Side-chain swaps in a minibinder for a DUF1330 protein

The target is a DUF1330 domain-containing protein from an Aliiglaciecola species.

Target sequence: MRKENKMTQQHPVHVLAQLRIEDKETFMEHYIKPLQRINSRHEVEVVSASFDIDVIEGDAHHNMTAILKFPSRQVFDAWYADDEYQPLIKIRKRLSDPKTASLICINPGMEVQQDAN

Starting binder: QVEVDSFSDFMAALNARIAERLGRPPSKADRDRAFNVFFFEWIEANREGEDSDADSFAERVLAPFFSQ

Backbone model:
Amino acid sequence: MRKENKMTQQHPVHVLAQLRIEDKETFMEHYIKPLQRINSRHEVEVVSASFDIDVIEGDAHHNMTAILKFPSRQVFDAWYADDEYQPLIKIRKRLSDPKTASLICINPGMEVQQDAN
Amino acid sequence: QVEVDSFSDFMAALNARIAERLGRPPSKADRDRAFNVFFFEWIEANREGEDSDADSFAERVLAPFFSQ
């Protein structure tokens, strides 16, 4: 049976992280670095990440934005529940301003065709 | 150690090579720009298990920016 050898994910989800991080080197060393091992076993894709954010409209106070892609909601749920990730969640929260922090999972919505105008 | 697994070692190597090319110590603005431009290269290297030492990796990622 070979129908399971594809890495095709039928309904990818995206995750938007918006954080305010003042101690960026500690964030990289103590959160991002150990996170790579966890990410490697869950097929996480970093679509975009930046510490150089311009707010065009609105009242946003974060200075870091990351967009992640997971092959499915189930893979995101497994990633977030990973036992080795739980201590890292605590580190991320200690290093970020809780008033501005958000982690949003963008589930598939209504069907949208490419180039739809 | 020959692996790019310490972010502080990577940034130190990167800023040292920038200082060589500028002919002066990097300012805070230079160091912030280096962080903003190159932190993702470090993430990718660690995700893929890159085993270059910090100096070799920093030289490789900087080469396109200082080629003349």
């Amino acid at each position: 049976m070979r129908k399971e050898n594809k890495m095709t994910q039928q309904h990818p989800v995206h995750v938007l992280a918006q954080l305010r991080i003042e101690d960026k080197e500690t964030f990289m060393e103590h959160y991002i670095k150990p996170l790579q091992r966890i990410n490697s076993r869950h097929e996480v894709e970093v679509v975009s990440a930046s510490f150089d954010i311009d707010v065009i409209e609105g009242d946003a106070h974060h200075n870091m934005t990351a967009i992640l892609k997971f092959p499915s909601r189930q893979v995101f749920d497994a990633w977030y529940a990973d036992d080795e990730y739980q201590p890292l969640i605590k580190i991320r929260k200690r290093l970020s301003d809780p008033k501005t922090a958000s982690l949003i999972c963008i589930n598939p919505g209504m069907e949208v065709q490419q180039d739809a105008n | 150690q020959v692996e790019v697994d310490s972010f502080s070692d990577f940034m130190a190597a990167l800023n040292a090579r920038i200082a060589e090319r500028l002919g002066r110590p990097p300012s805070k603005a230079d160091r912030d720009r280096a962080f903003n431009v190159f932190f993702f290269e470090w993430i990718e290297a660690n995700r893929e298990g890159e085993d270059s030492d910090a100096d070799s990796f920093a030289e490789r990622v900087l080469a396109p920016f200082f080629s003349q």

All structures and outcomes here are predictions from a model, and none has been checked by experiment.

What do p.Phe39Tyr and p.Phe40Leu do in the binder's second helix? The starting design, which serves as the first template, has no reliably modelled position on the target, so neither phenylalanine has known partners. The pair is expected to hurt binding. The variant's position is also uncertain, so contacts offer no explanation.

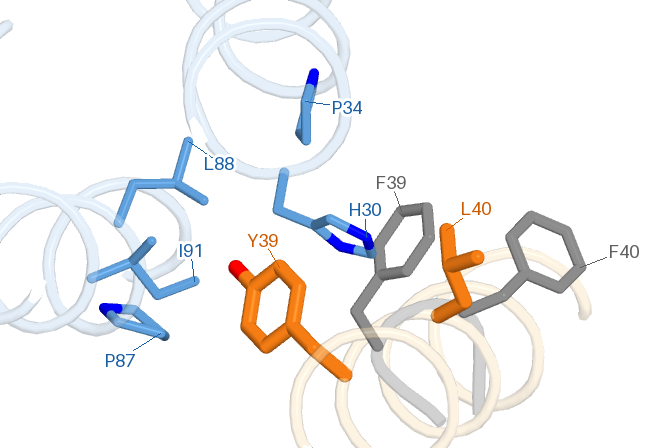
The swaps p.Phe39Tyr and p.Phe40Leu near target His30, Pro34, Pro87, Leu88 and Ile91, with the old binder overlaid on the new pose (old side chains gray, new ones orange, target residues blue). Here and below, any dashes link polar atoms that lie close in one sampled model; some don't hold up in repeat predictions, and the text doesn't count them.

How do two smaller side chains in that helix fare, with p.Phe39Val and p.Arg47Ala? Again the old residues' partners are unknown. The variant is a poorer predicted binder. It loses a ring and a positive charge, but without a dependable structure neither loss can be blamed.

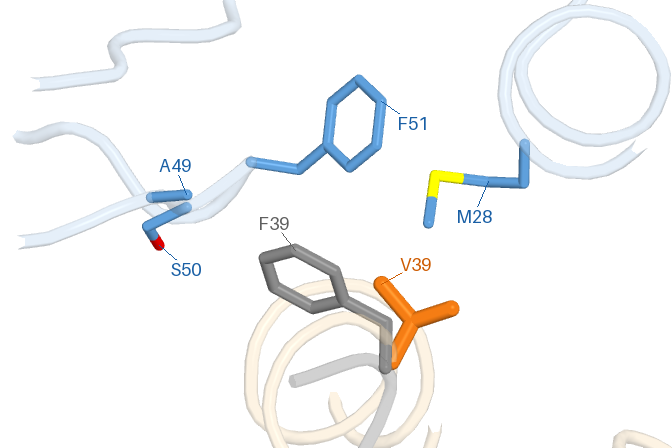
The swap p.Phe39Val beside target Met28, Ala49, Ser50 and Phe51.

What about p.Phe39Val alone, on the same unplaced template? It is computed to be unfavorable. The complex stays unresolved, but this swap is a setback even with Arg47 intact, suggesting that valine is a poor substitute for the ring.

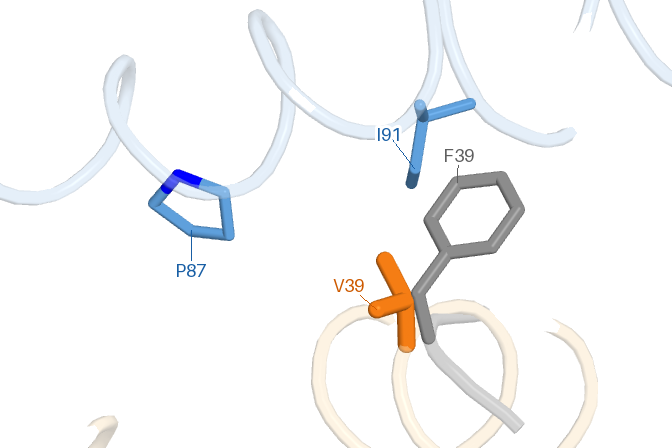
The swap p.Phe39Val near target Pro87 and Ile91, with the old binder overlaid on the new pose.

What happens one residue earlier with p.Phe38Met, where the old ring likewise has no assignable contacts? The swap is predicted to improve binding, and this variant becomes the template. The binder now has a credible position, although Met38 itself makes no consistent contact with the target. A flexible side chain may let the helix settle better, but the contacts do not show this.

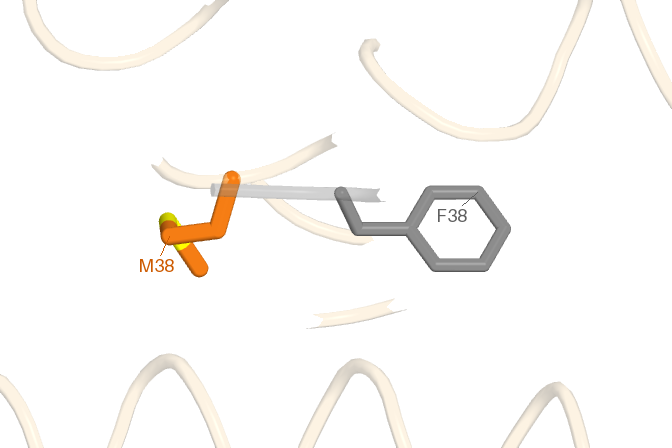
The swap p.Phe38Met, with no target residue close enough to draw.

With Met38 in place, what follows from p.Trp42Tyr and p.Asn46Val? Binder Trp42 lies against target Met28, Ile32, Lys33 and Gln36, with a backbone hydrogen bond to Gln36, which binder Asn46 also touches. The pair is predicted to be harmful, and the binder's placement becomes uncertain again. Tyrosine may cover too little of this helical patch, or valine may suit the polar Gln36 poorly.

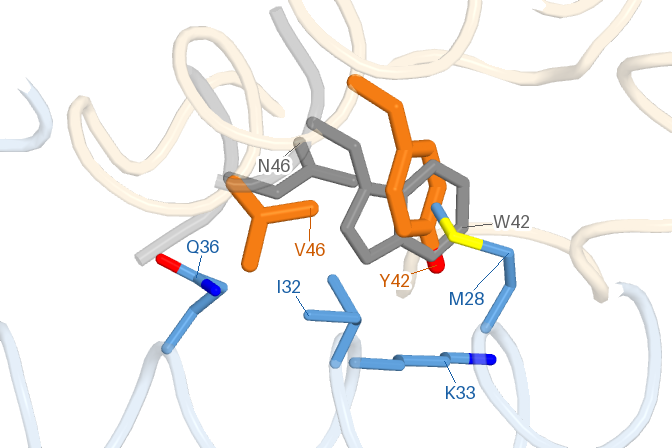
The swaps p.Trp42Tyr and p.Asn46Val among target Met28, Ile32, Lys33 and Gln36.

What is the effect of p.Phe7Ile with p.Phe39Ile? Phe7, in the binder's first helix, rests on target Glu25, Met28 and Glu29 and has a backbone hydrogen bond to Glu29. Binder Phe39 reaches target Met28, Ile32, Ala49, Ser50, Phe51 and Met64. The swaps are expected to hurt badly, and no dependable arrangement remains. Isoleucine may be unable to span that largely hydrophobic site as Phe39 does, though the two swaps cannot be separated.

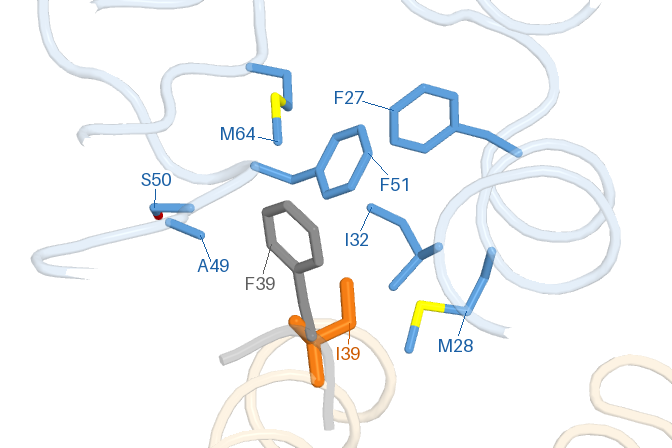
The swap p.Phe39Ile facing target Met28, Ile32, Ala49, Phe51 and Met64.

How does the template respond to p.Phe39Leu and p.Phe40Val? Phe39 occupies the site just described, while Phe40 leans on target Val46 and Ser48. The result is a much poorer predicted binder, with no trustworthy placement. Both replacements are hydrophobic, so the missing ingredient is probably size or flat aromatic shape at one or both positions.

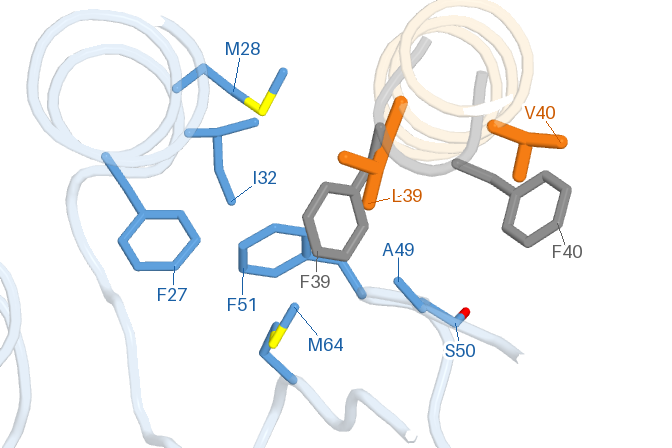
The swaps p.Phe39Leu and p.Phe40Val, shown with target Met28, Ile32, Ala49, Phe51 and Met64.

What comes of p.Ala63Thr and p.Pro64Ala in the binder's third helix, where neither old residue holds a lasting contact with the target? They are computed to be strongly favorable, and both join Met38 in the template. The new residues make no regular contact either, yet the interface shifts. Binder Val4 gains a backbone hydrogen bond to target Lys33, Phe7 reaches Lys33, and Met11 meets Glu25. Meanwhile, binder Asn36 loses a hydrogen bond to the backbone of target Phe51, Phe40 leaves Val46, and Trp42 loses its bond to Gln36. Proline lacks the amide hydrogen that helices use, so removing it may steady the fold, although Thr63 could also contribute.

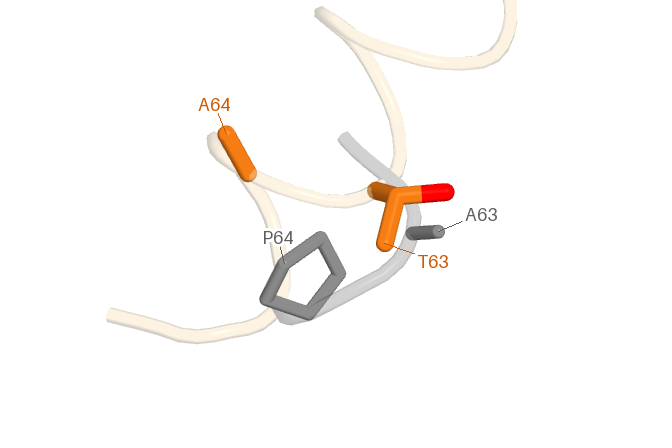
The swaps p.Ala63Thr and p.Pro64Ala, with the old binder overlaid on the new pose and no target residue close enough to draw.

What changes with p.Ser6Thr and the charge reversal p.Arg47Glu? Binder Ser6, in a loop, only grazes target Glu29, and Arg47 hydrogen-bonds to the backbone of target Val46. The pair is predicted to be harmless, with no clear gain, so the template stays. Thr6 remains marginal, Glu47 keeps a backbone bond and also rests against Val46, and binder Phe35 loses touch with Glu25. A positive charge at position 47 appears dispensable.

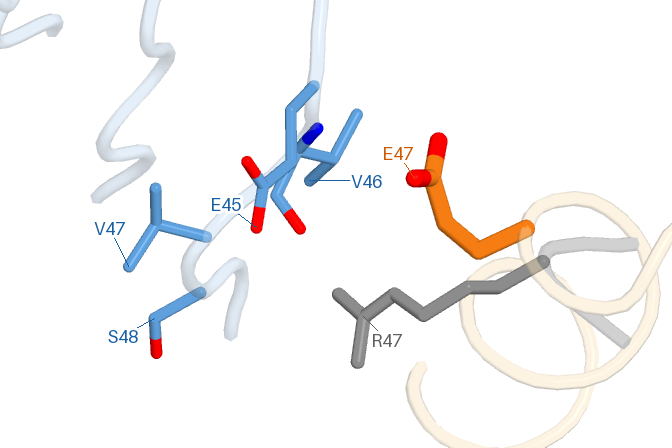
The swap p.Arg47Glu beside target Glu45, Val46, Val47 and Ser48.

What do p.Ala29Thr and p.Asn36Asp bring to the second helix? Binder Ala29 has no persistent partner, while Asn36 sits against Phe51 and Asp52 in a target loop. Predicted binding is about unchanged, and neither swap is kept. Thr29 stays unengaged, while Asp36 keeps Phe51 and forms a salt bridge with target Lys24. Elsewhere, binder Trp42 gains contact with Gln36 and Met11 loses Glu25. The salt bridge may be offset by the cost of shedding water or of bringing a negative charge near Asp52.

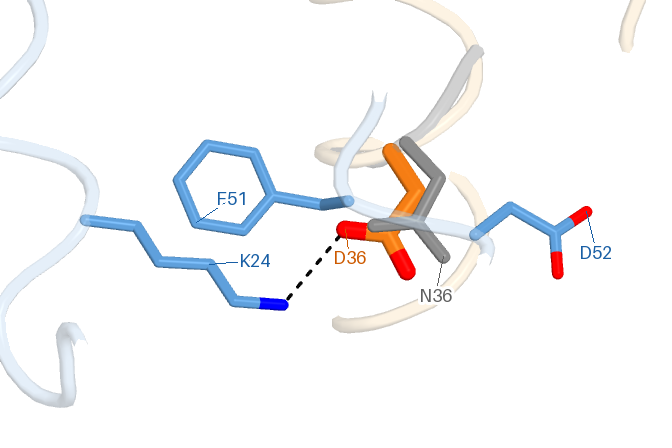
The swap p.Asn36Asp with target Lys24, Phe51 and Asp52.

How does p.Asp5Pro affect the binder's opening loop, where Asp5 makes a backbone hydrogen bond to target Lys33? It is computed to be neutral and is not adopted. Pro5 preserves the bond, presumably through the carbonyl oxygen that both residues offer.

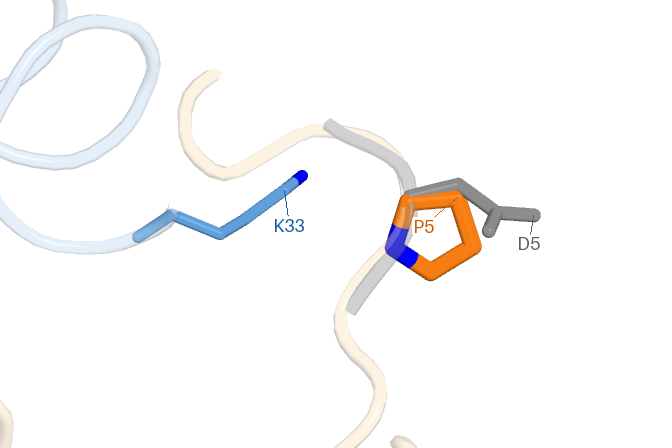
The swap p.Asp5Pro next to target Lys33.

What about larger side chains, with p.Asp5Glu and p.Phe35Trp? Asp5 has its bond to Lys33, and binder Phe35 lies across target Lys24, Glu25 and Phe51. The pair is predicted to impair binding. Glu5 loses the bond and merely brushes Glu29 and Lys33. Trp35 adds target Met28 and Trp42 gains Gln36, but binder Met11, Met38 and Ile43 lose Glu25, Met28 and Ala49, respectively. The larger ring may displace its neighbors, or the lost loop bond may be responsible.

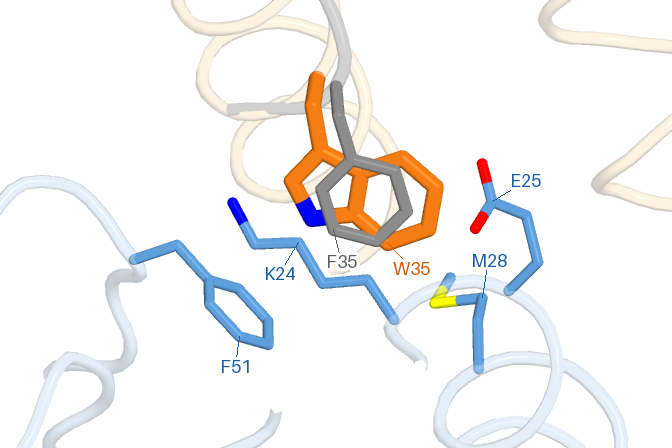
The swap p.Phe35Trp against target Lys24, Glu25, Met28 and Phe51.

What results from p.Phe35Leu with p.Asn46Asp? Phe35 has the same partners as before, and Asn46 only just reaches target Gln36. The swaps are computed to be very unfavorable, leaving the binder's position in doubt. Since Asn46 makes so little contact, the likelier cause is the loss of a ring beside target Phe51, though the added charge could matter.

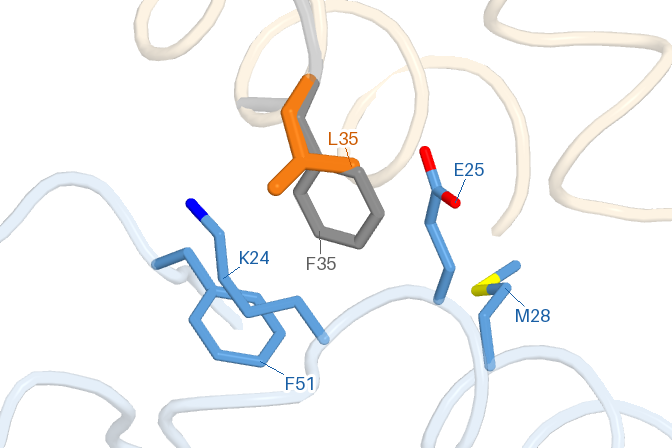
The swap p.Phe35Leu with target Lys24, Glu25, Met28 and Phe51, the variant overlaid on the earlier design's pose.

How do p.Val4Ile and p.Phe7Val fare? Binder Val4 has a backbone hydrogen bond to target Lys33, while Phe7 touches Met28, Glu29 and Lys33 and has a backbone bond to Glu29. The pair is expected to help greatly, and both swaps enter the template. The two bonds persist, and Val7 now rests on Glu25, Met28 and Glu29. Binder Trp42 gains Gln36, while Asn36 loses Asp52 and Phe39 loses Met28. A smaller residue at 7 may seat the first helix more comfortably, with Ile4 perhaps filling nearby space, but neither is tried alone. This also points to position 39 as the likelier problem in the earlier double-isoleucine step.

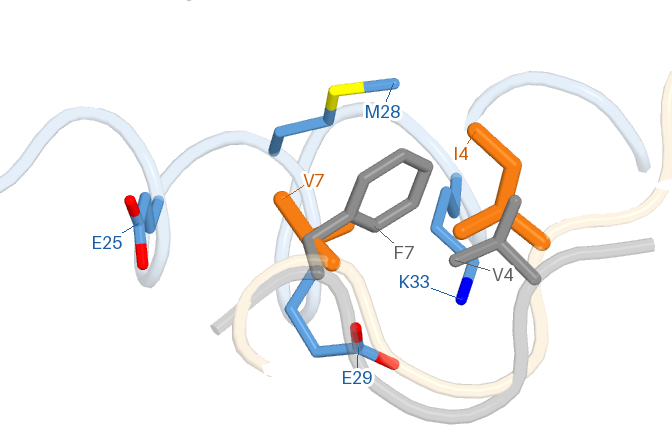
The swaps p.Val4Ile and p.Phe7Val with target Glu25, Met28, Glu29 and Lys33.

What do p.Asp32Ala and p.Phe39Ser do to this template? Binder Asp32 skims target Lys24, and Phe39 contacts Ile32, Ala49, Ser50, Phe51 and Met64. The pair is predicted to be very harmful. Ala32 has no regular partner, and Ser39 retains only a faint contact with Phe51. Binder Asn36 also loses a hydrogen bond to Lys24, and Ile43 leaves Ala49. A small polar side chain probably leaves the hydrophobic site unfilled, in keeping with the other variants lacking Phe39.

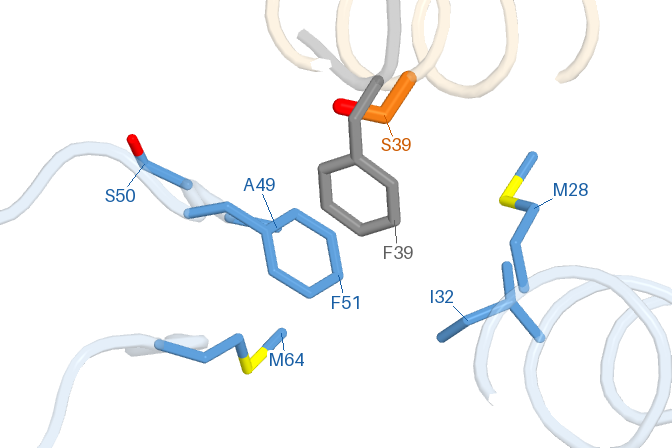
The swap p.Phe39Ser facing target Ile32, Ala49, Ser50, Phe51 and Met64.

What is the effect of p.Ile4Val with p.Ile43Leu? Binder Ile4 has the backbone bond to target Lys33, and Ile43, in the second helix, sits on target Ala49. The variant is a poorer predicted binder and is set aside. Both contacts survive, so they do not explain the drop. Subtler differences in side-chain fit at either position may be responsible.

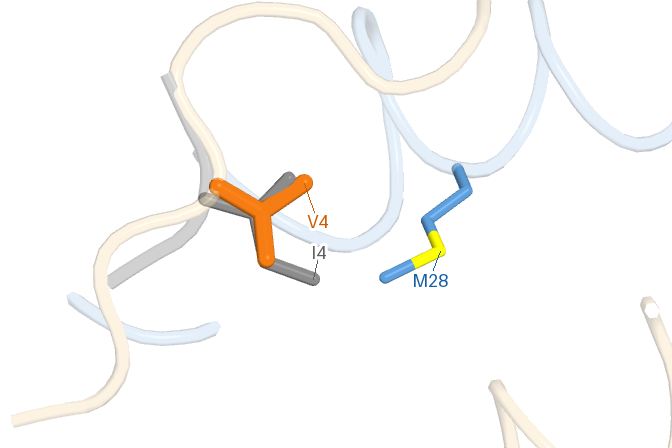
The swap p.Ile4Val near target Met28.

The best design carries p.Val4Ile, p.Phe7Val, p.Phe38Met, p.Ala63Thr and p.Pro64Ala. It is a far better predicted binder than the start, with a confidently modelled interface.

Best design: QVEIDSVSDFMAALNARIAERLGRPPSKADRDRAFNVMFFEWIEANREGEDSDADSFAERVLTAFFSQ

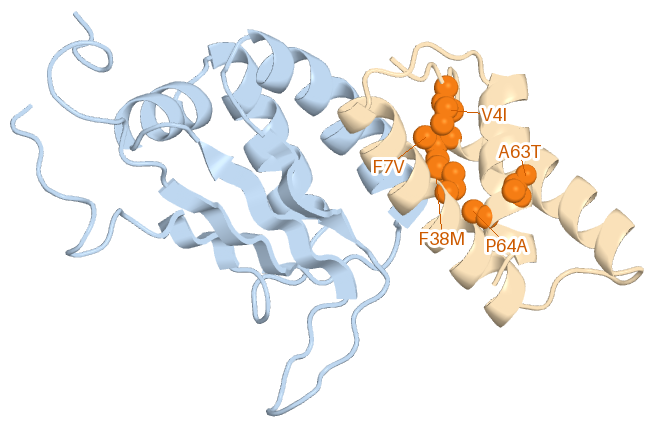
The whole final complex, with the target pale blue, the binder pale orange and side chains that differ from the start as orange spheres.

For this target, the predictions favor an aromatic face on the binder's second helix: Phe39 against target Ile32, Ala49, Ser50, Phe51 and Met64, Phe35 across Lys24, Glu25, Met28 and Phe51, and Trp42 over Met28, Ile32, Lys33 and Gln36. Hydrophobic binder residues surround it, with Val7 and Met11 on the target helix, Met38 on Met28 and Ile43 on Ala49. At the edges, binder residues 4 and 5 make backbone hydrogen bonds to Lys33, while polar Asn36, Asn46 and Arg47 bond to target Lys24, Gln36 and the Val46 backbone. Positions 36 and 47 appear to tolerate acidic residues without benefit.

The predictions also favor Ile4 paired with Val7, and Thr63 paired with Ala64 in a proline-free third helix. They argue against replacing Phe39, especially with an aliphatic or small polar residue, and against resizing the rings at 35 and 42, though most of that evidence comes from paired swaps.